# Editing a minibinder against a putative pterin-4-alpha-carbinolamine dehydratase

A tryptophan on a loop marks one end of this site on the putative pterin-4-alpha-carbinolamine dehydratase of Pseudohongiella nitratireducens. From there the surface runs across strands and an acidic loop to a helix, and a 63-residue helical minibinder lies along it. All structures and binding effects here are computed, and none has been measured.

Target: MSEEPAKSELLAAQSCQPCRRDSKPLNQKELPAWLEKLPDWLVTHHEGVPRLQREFPFEDFTQGVAFADQLAALADENDHHPELLISWGCVSVRWWTHSINGLHANDFIMAAKTDLLFAS

Starting binder: NGDDEEMLEKMQKILEIMEQIIQKIRQDKDLSPKDWRKLMEFYRELRRMLKYLQIYILKKEDD

Folding the sequences together gives this model.
Amino acid sequence: MSEEPAKSELLAAQSCQPCRRDSKPLNQKELPAWLEKLPDWLVTHHEGVPRLQREFPFEDFTQGVAFADQLAALADENDHHPELLISWGCVSVRWWTHSINGLHANDFIMAAKTDLLFAS
Amino acid sequence: NGDDEEMLEKMQKILEIMEQIIQKIRQDKDLSPKDWRKLMEFYRELRRMLKYLQIYILKKEDD
Repeated sequence: MSEEPAKSELLAAQSCQPCRRDSKPLNQKELPAWLEKLPDWLVTHHEGVPRLQREFPFEDFTQGVAFADQLAALADENDHHPELLISWGCVSVRWWTHSINGLHANDFIMAAKTDLLFAS
Repeated sequence: NGDDEEMLEKMQKILEIMEQIIQKIRQDKDLSPKDWRKLMEFYRELRRMLKYLQIYILKKEDD
């Protein structure tokens, strides 16, 4: 039995906002509230840039590719795109906002939508 | 505070090492889909523990 937080479903229902080039990344004071909504996502740093990351398991490579294809369509619909690493049995998904080199509310919204996609 | 930051760095390093190990294991065709799912579930729980610590440290520094 899973104790799923309704917060992630509410977050997934939101629409991505246009991200202006002068938008500021979410700061350390803001991050905890966002992270609490997404129990399976971590902030990891790569070359100093924070990214919201989760690993999704699959039985084989083809199932991972199919998931990645669905996620690509979701990303196009929302005009916000992730970095994907497709490996045998696992797809790594990383959300961040390149124009601000950091995390934006859209990254958390897309992460929540990604979770719903995987669960469906 | 410096201890908390060191702990987060160590846990993030552990996560990176685990990802490297998982990548090496994924080429092993003798690993059943059931055992792979169990491994990934364990990894998911470890990531949740690291997530909790990450949130705790961020809130603590905000104070």

Each round edits the incumbent, the best design so far. Edits are always in the binder, and residues written like Trp88 are the target's unless marked otherwise.

## The acidic loop and its flanks

Round 1 changes arginine 44 to glutamine and arginine 48 to serine. Both arginines form salt bridges with Asp40, and arginine 48 also lies against Pro39. The variant ranks worse, with no reliable pose. Removing both of the aspartate's positive partners is a plausible cause.

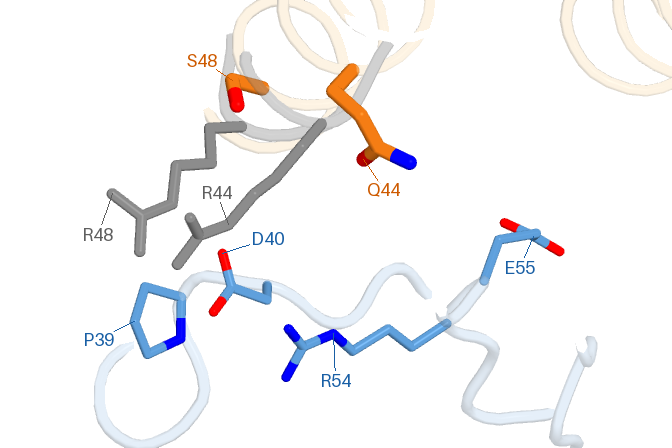
Arginine 44 to glutamine and arginine 48 to serine near Pro39, Asp40 and Arg54, with old side chains gray, new ones orange and the target blue. In every panel, a dashed line is a polar contact in that particular model; some don't hold up in repeat predictions, and the text doesn't count them.

Round 2 combines proline 33 to lysine, at a position grazing Glu59, with isoleucine 55 to lysine, at one resting on Leu35 and Glu36. The predicted effect is negative, and the binder finds no convincing placement. A charge may suit the leucine poorly, though either edit could be responsible.

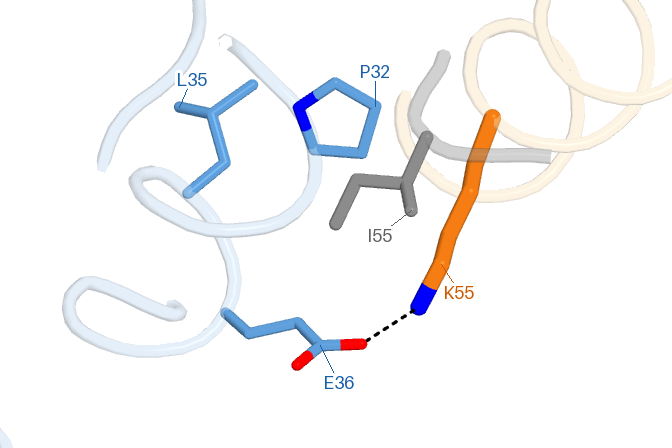
Isoleucine 55 to lysine beside Pro32, Leu35 and Glu36.

Round 3 makes one edit, arginine 26 to valine. The arginine hydrogen-bonds to Ser87 and lies against Trp88. This is predicted to be deleterious and leaves the pose uncertain. Valine is probably too short to reach the indole, and its side chain cannot hydrogen-bond.

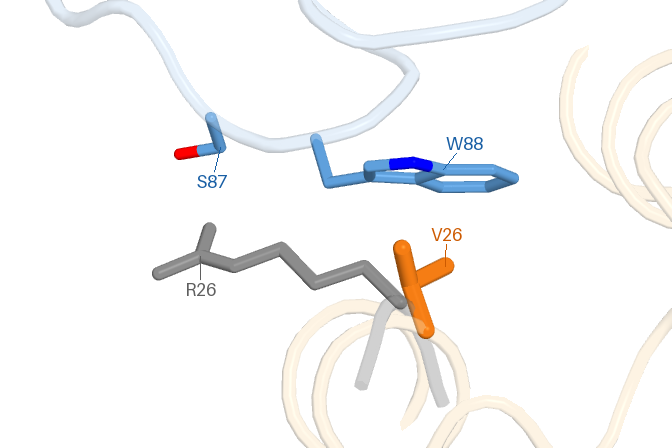
Arginine 26 to valine near Ser87 and Trp88.

Round 4 tries glutamine 54 to isoleucine and aspartate 62 to arginine. The glutamine touches Leu42 and bonds to the Val43 backbone, while the aspartate sits against Lys29. The pair scores below the incumbent, without a dependable pose. Isoleucine cannot make that bond, and arginine may repel the lysine.

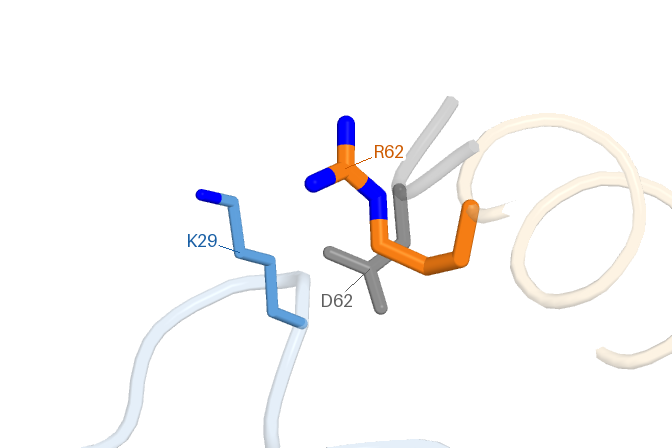
Aspartate 62 to arginine beside Lys29.

Round 5 brings leucine 15 to isoleucine, where the leucine contacts Leu42, and arginine 44 to glutamate, at a partner of Asp40. The modelled interaction gets weaker and no clear pose emerges. Facing Asp40 with another acid is the likelier problem.

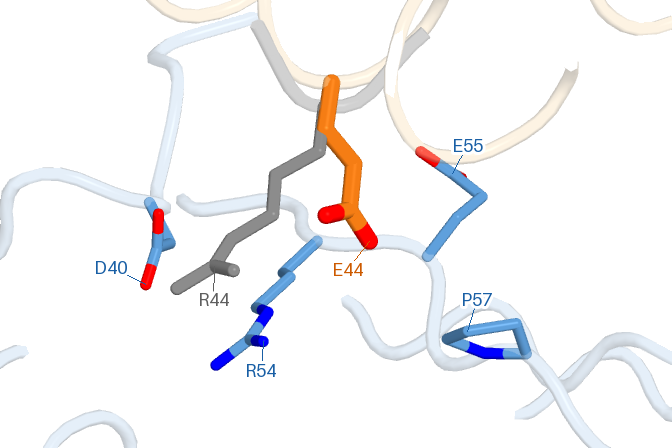
Arginine 44 to glutamate near Asp40, Arg54 and Glu55.

## The loop backbone and the Glu59 edge

Round 6 changes lysine 51 to asparagine. The lysine touches Leu35 and Leu42 and hydrogen-bonds to the backbone of Leu35, Leu38 and Trp41. The predicted effect is strongly positive, and this becomes the incumbent. Asparagine keeps the Leu38 and Trp41 bonds and packs against Pro39, while binder Gln54 gains Leu35 and binder Ile55 gains Pro32. A short, neutral amide seems to satisfy the backbone while letting the helix settle closer.

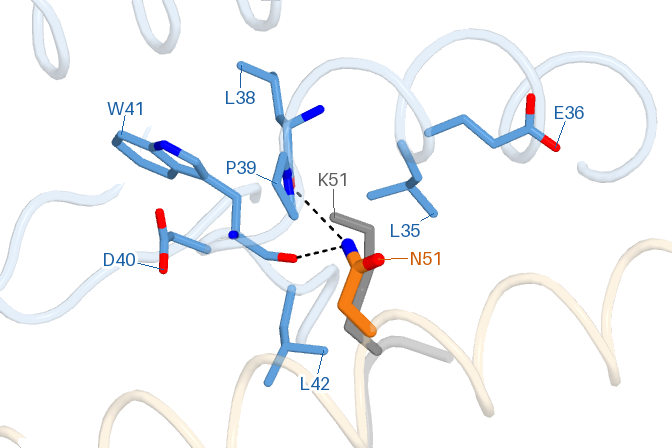
Lysine 51 to asparagine among Leu35, Leu38, Pro39 and Trp41.

Round 7 bundles lysine 29 to methionine, tryptophan 36 to arginine, arginine 37 to proline and leucine 58 to methionine. The lysine has no lasting contact, the tryptophan bonds to the Phe58 and Gly89 backbone, the arginine pairs with Glu59, and the leucine touches Gln28, Leu31 and Pro32. The bundle ranks worse. Positions 29 and 36 now reach Trp88, and methionine 58 trades Gln28 for Leu35. The lost backbone bonds and salt bridge may outweigh that, and proline may strain the helix.

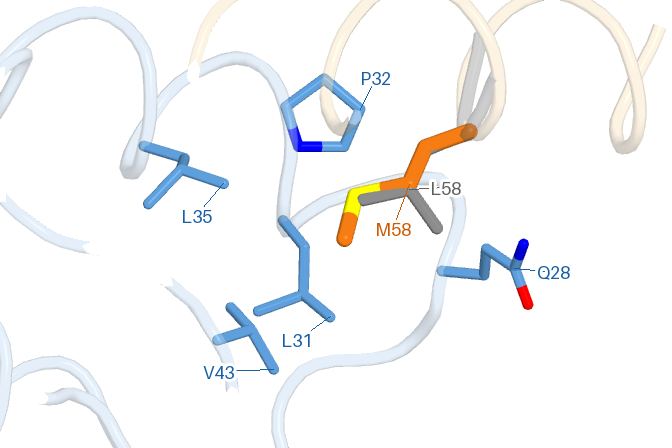
Leucine 58 to methionine near Gln28, Leu31, Pro32 and Leu35.

Round 8 takes arginine 37 to alanine and tyrosine 43 to serine, residues that meet Glu59 and Glu55 respectively. It scores far below the incumbent. Neither small side chain holds a contact, and the binder's first helix loses its packing on Leu42 and Trp88, suggesting that this face needs some bulk.

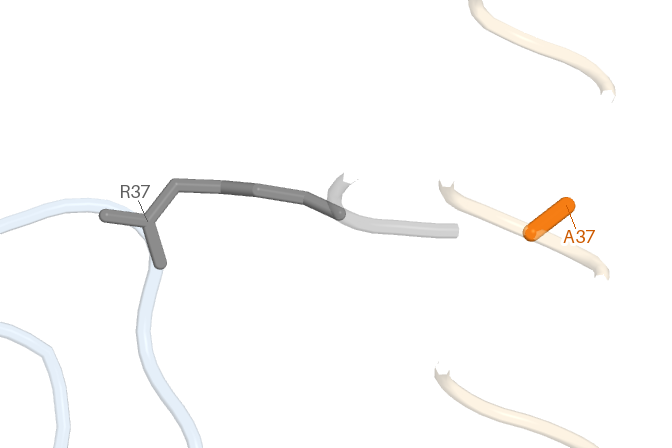
Arginine 37 to alanine, with the old binder overlaid on the new pose and no target residue near enough to draw.

Round 9 makes the edits arginine 37 to phenylalanine, asparagine 51 to aspartate, isoleucine 55 to phenylalanine and leucine 58 to alanine. The old residues engage Glu59, the loop backbone and, for the last two, the helix around Pro32. The modelled interaction gets much weaker, with no trustworthy pose. Aspartate cannot donate the amide's hydrogen bonds, but the blame cannot be pinned on one edit.

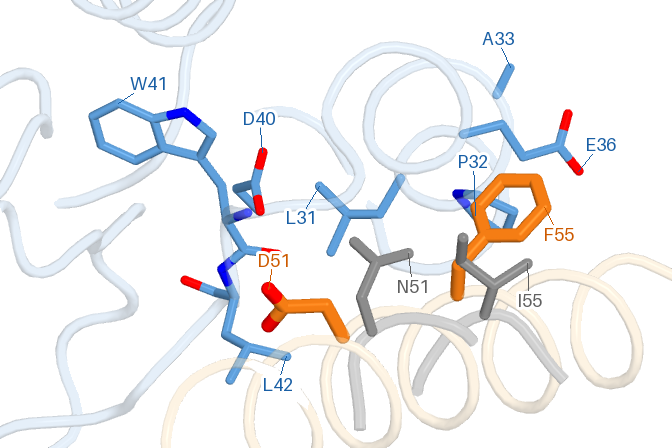
Asparagine 51 to aspartate and isoleucine 55 to phenylalanine, overlaid on the earlier pose near Pro32, Glu36 and Trp41.

Round 10 pairs glutamine 12 to threonine with arginine 48 to lysine. The glutamine only brushes Thr44 and His45, whereas the arginine covers Pro39 and pairs with Asp40. The result ranks far worse. Threonine makes no stable contact, and lysine touches Asp40 but loses both the salt bridge and Pro39. Positive charge alone apparently does not replace the broad guanidinium group.

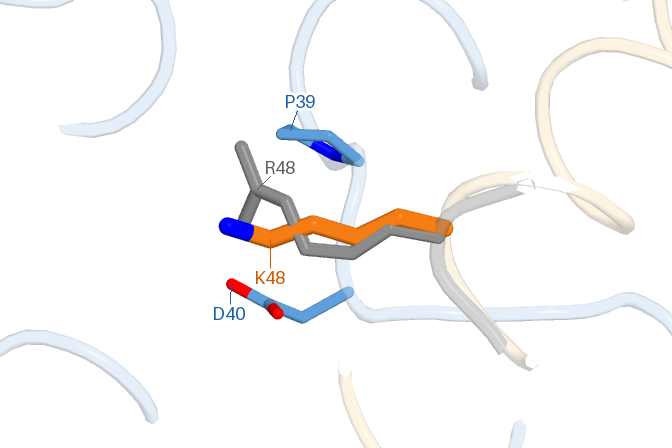
Arginine 48 to lysine beside Pro39 and Asp40.

Round 11 tests glutamine 23 to arginine, at a position without regular target contact, and arginine 37 to phenylalanine, at the partner of Glu59. This is predicted to be beneficial, and both edits carry forward. Arginine 23 stays clear of the target, while the ring lies across Pro57, Phe58 and Glu59. That packing probably more than repays the salt bridge, although the edit is not isolated.

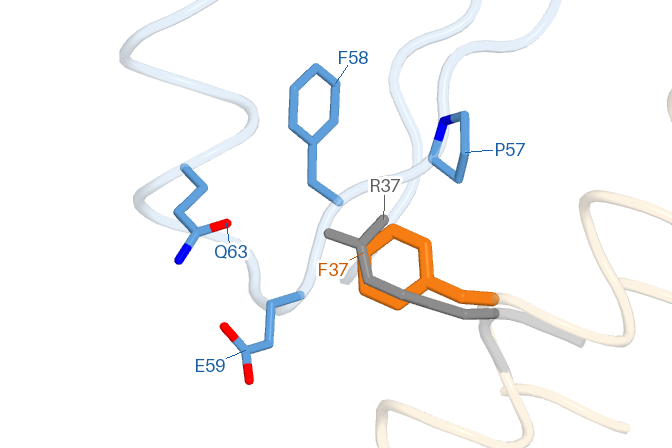
Arginine 37 to phenylalanine against Pro57, Phe58 and Glu59.

## The strands and the central face

Round 12 changes glutamine 12 to methionine, glutamate 19 to methionine, tryptophan 36 to phenylalanine and glutamine 54 to arginine. In order, the old residues hydrogen-bond to the His45 backbone, to Gln53, to the Phe58 and Gly89 backbone, and to the Val43 backbone. The predicted effect is strongly negative, and the pose is unresolved. Disturbing so many polar anchors together could explain it.

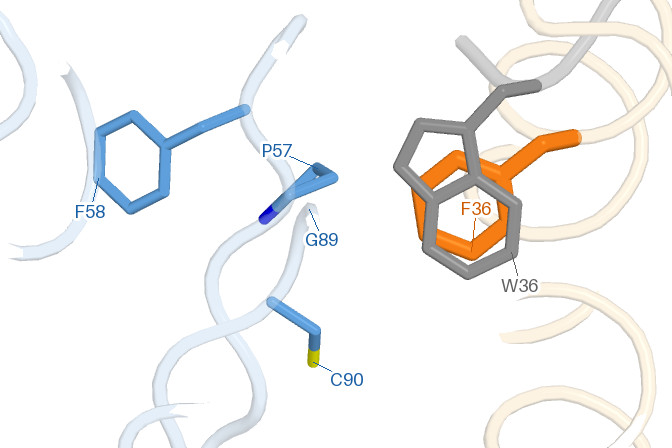
Tryptophan 36 to phenylalanine near Pro57, Phe58 and Gly89.

Round 13 is isoleucine 17 to lysine, at a residue with no persistent target contact. It ranks far worse. The lysine makes none either, but binder Gln12 and Leu15 lose their hold on the strands. The effect looks indirect, perhaps through poorer packing between the binder's helices.

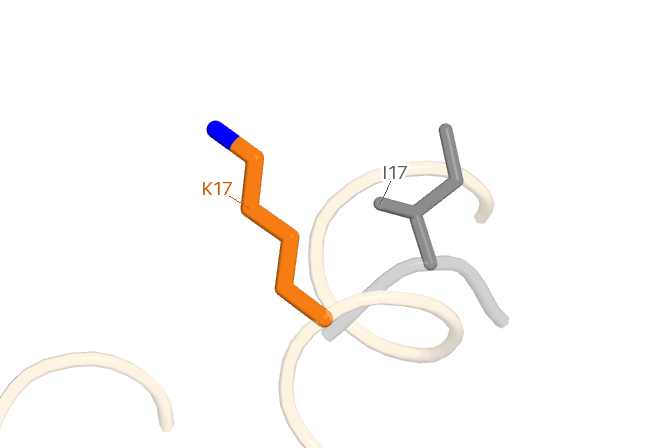
Isoleucine 17 to lysine, with the old binder overlaid on the new pose and no target residue within drawing range.

Round 14 introduces arginine 48 to histidine, leucine 50 to isoleucine, leucine 58 to methionine and glutamate 61 to phenylalanine. These positions meet Pro39 and Asp40, Leu42, the helix around Pro32, and, faintly, Gln28. The variant scores well below the incumbent. Most contacts survive and methionine adds Leu35, but histidine offers Asp40 a hydrogen bond in place of a salt bridge, and binder Ile55 loses Pro32. Either loss may contribute.

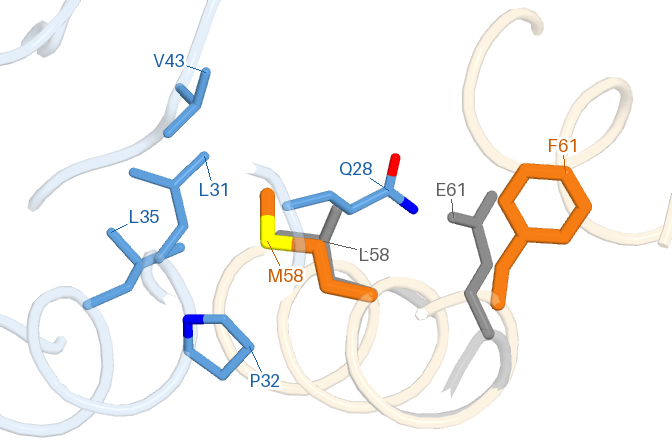
Leucine 58 to methionine and glutamate 61 to phenylalanine near Gln28, Leu31, Pro32 and Leu35.

Round 15 couples arginine 44 to lysine, opposite Asp40, with asparagine 51 to aspartate, where the amide bonds to the Leu35, Leu38 and Trp41 backbone. This is predicted to be highly deleterious, and no credible pose remains. As in round 9, a carboxylate facing backbone carbonyls is suspect, though the lysine may also cost something.

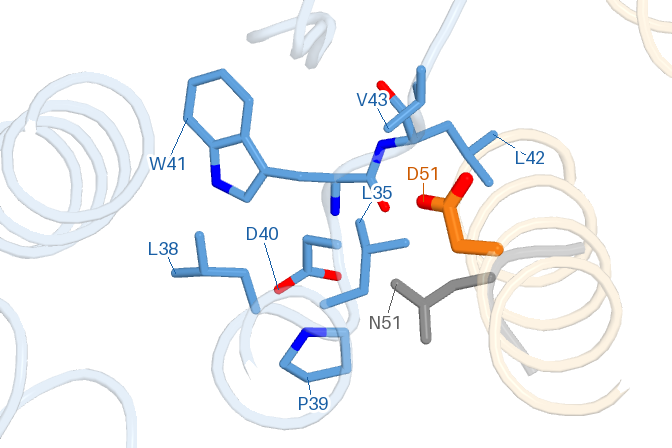
Asparagine 51 to aspartate, overlaid on the earlier pose near Leu35, Leu38 and Trp41.

## The Gly89 loop and the Gln28 end

Round 16 joins tryptophan 36 to phenylalanine, at the residue bonded to Phe58 and Gly89, with tyrosine 52 to lysine, which has no settled target partner. The modelled interaction gets weaker. Lysine 52 stays unengaged, phenylalanine 36 merely skims Pro57 and Gly89, and binder Phe37 slips off Pro57. The missing indole NH is a likely cause.

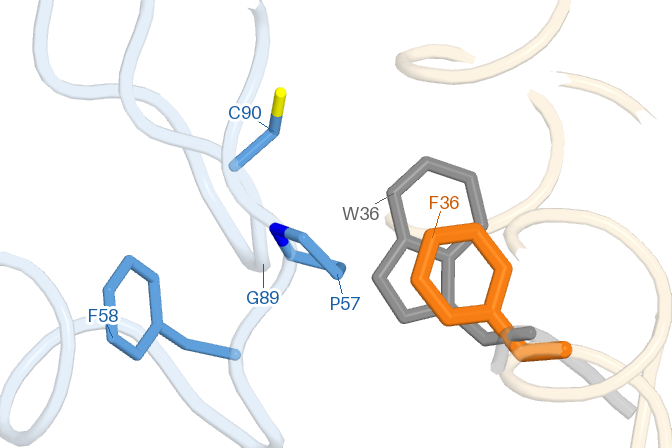
Tryptophan 36 to phenylalanine beside Pro57, Phe58 and Gly89.

Round 17 applies glutamate 6 to arginine, tyrosine 52 to lysine, aspartate 62 to alanine and aspartate 63 to glutamine. Only aspartate 62 has a steady contact, with Lys29. The set ranks better and becomes the incumbent. Arginine 6 hydrogen-bonds to Gln28, alanine 62 touches Gln28 and Lys29, and the other two stay free. Binder Trp36 gains Trp88 but gives up its Phe58 bond. The new contacts may help, as may shedding negative charge against an acidic site, but no single edit can be credited.

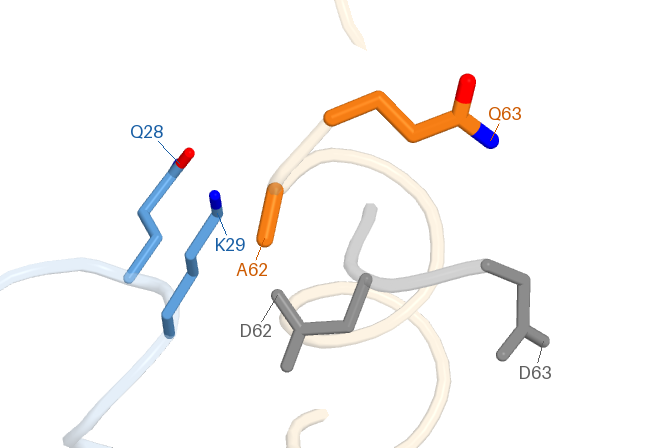
Aspartate 62 to alanine and aspartate 63 to glutamine near Gln28 and Lys29, with the old binder overlaid on the new pose.

Round 18 tests tryptophan 36 to phenylalanine alone. The indole now rests on Trp88 and Gly89 and bonds to the Gly89 backbone. The edit scores far below the incumbent. Phenylalanine hardly reaches Gly89, which suggests that tryptophan's size and hydrogen-bond donor both matter.

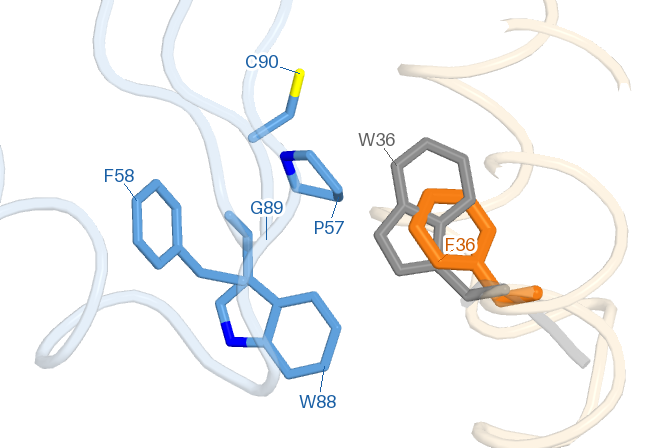
Tryptophan 36 to phenylalanine near Trp88 and Gly89.

Round 19 combines proline 33 to lysine, currently without a stable contact, with tryptophan 36 to phenylalanine, again at the Trp88 and Gly89 contact. The predicted effect is strongly negative. Lysine only grazes Glu59, and phenylalanine makes glancing contacts without the backbone bond. New polar contacts elsewhere, to Glu55 and Gln28, apparently cannot make up for the indole.

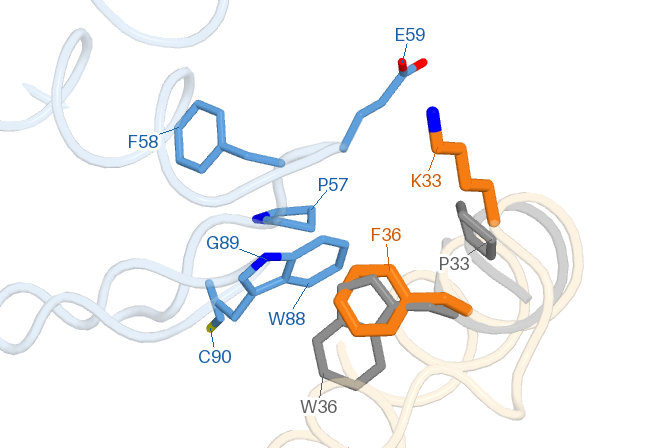
Tryptophan 36 to phenylalanine and proline 33 to lysine near Glu59, Trp88 and Gly89.

## What the target wants

The best design is the round 17 incumbent, which also carries the edits of rounds 6 and 11. It ranks far better than the start, with a confidently predicted interface.

Final binder: NGDDERMLEKMQKILEIMEQIIRKIRQDKDLSPKDWFKLMEFYRELRRMLNKLQIYILKKEAQ

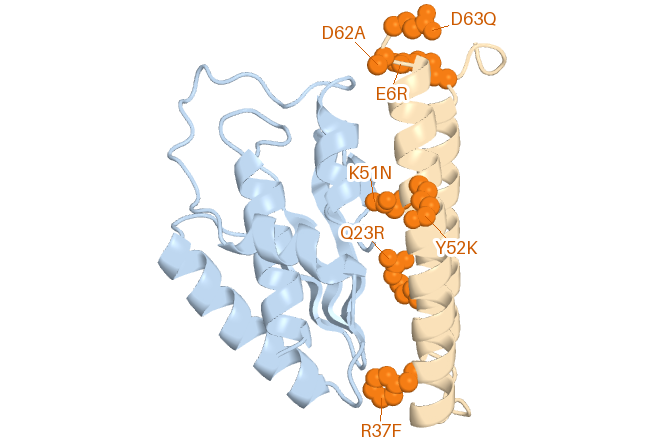
The final complex, with the target pale blue, the binder pale orange and side chains that differ from the start as orange spheres.

The predictions most clearly favor asparagine at binder position 51 for the backbone around Leu38 and Trp41, tryptophan at 36 for Trp88 and Gly89, and arginine at 26 beside Trp88. They also favor keeping isoleucine 17, although it makes no steady contact with the target.

On evidence from combined edits, they favor arginines at 44 and 48 for Asp40, phenylalanine at 37 over Pro57 to Glu59, glutamine at 54 for the Val43 backbone, and aliphatic side chains at 55 and 58 against the target helix. Arginine 6 and alanine 62 appear to suit the Gln28 end.

They argue against acids at 44 or 51, small side chains at 37 and 43, and seemingly conservative swaps that discard a specific interaction, such as lysine at 48 or phenylalanine at 36.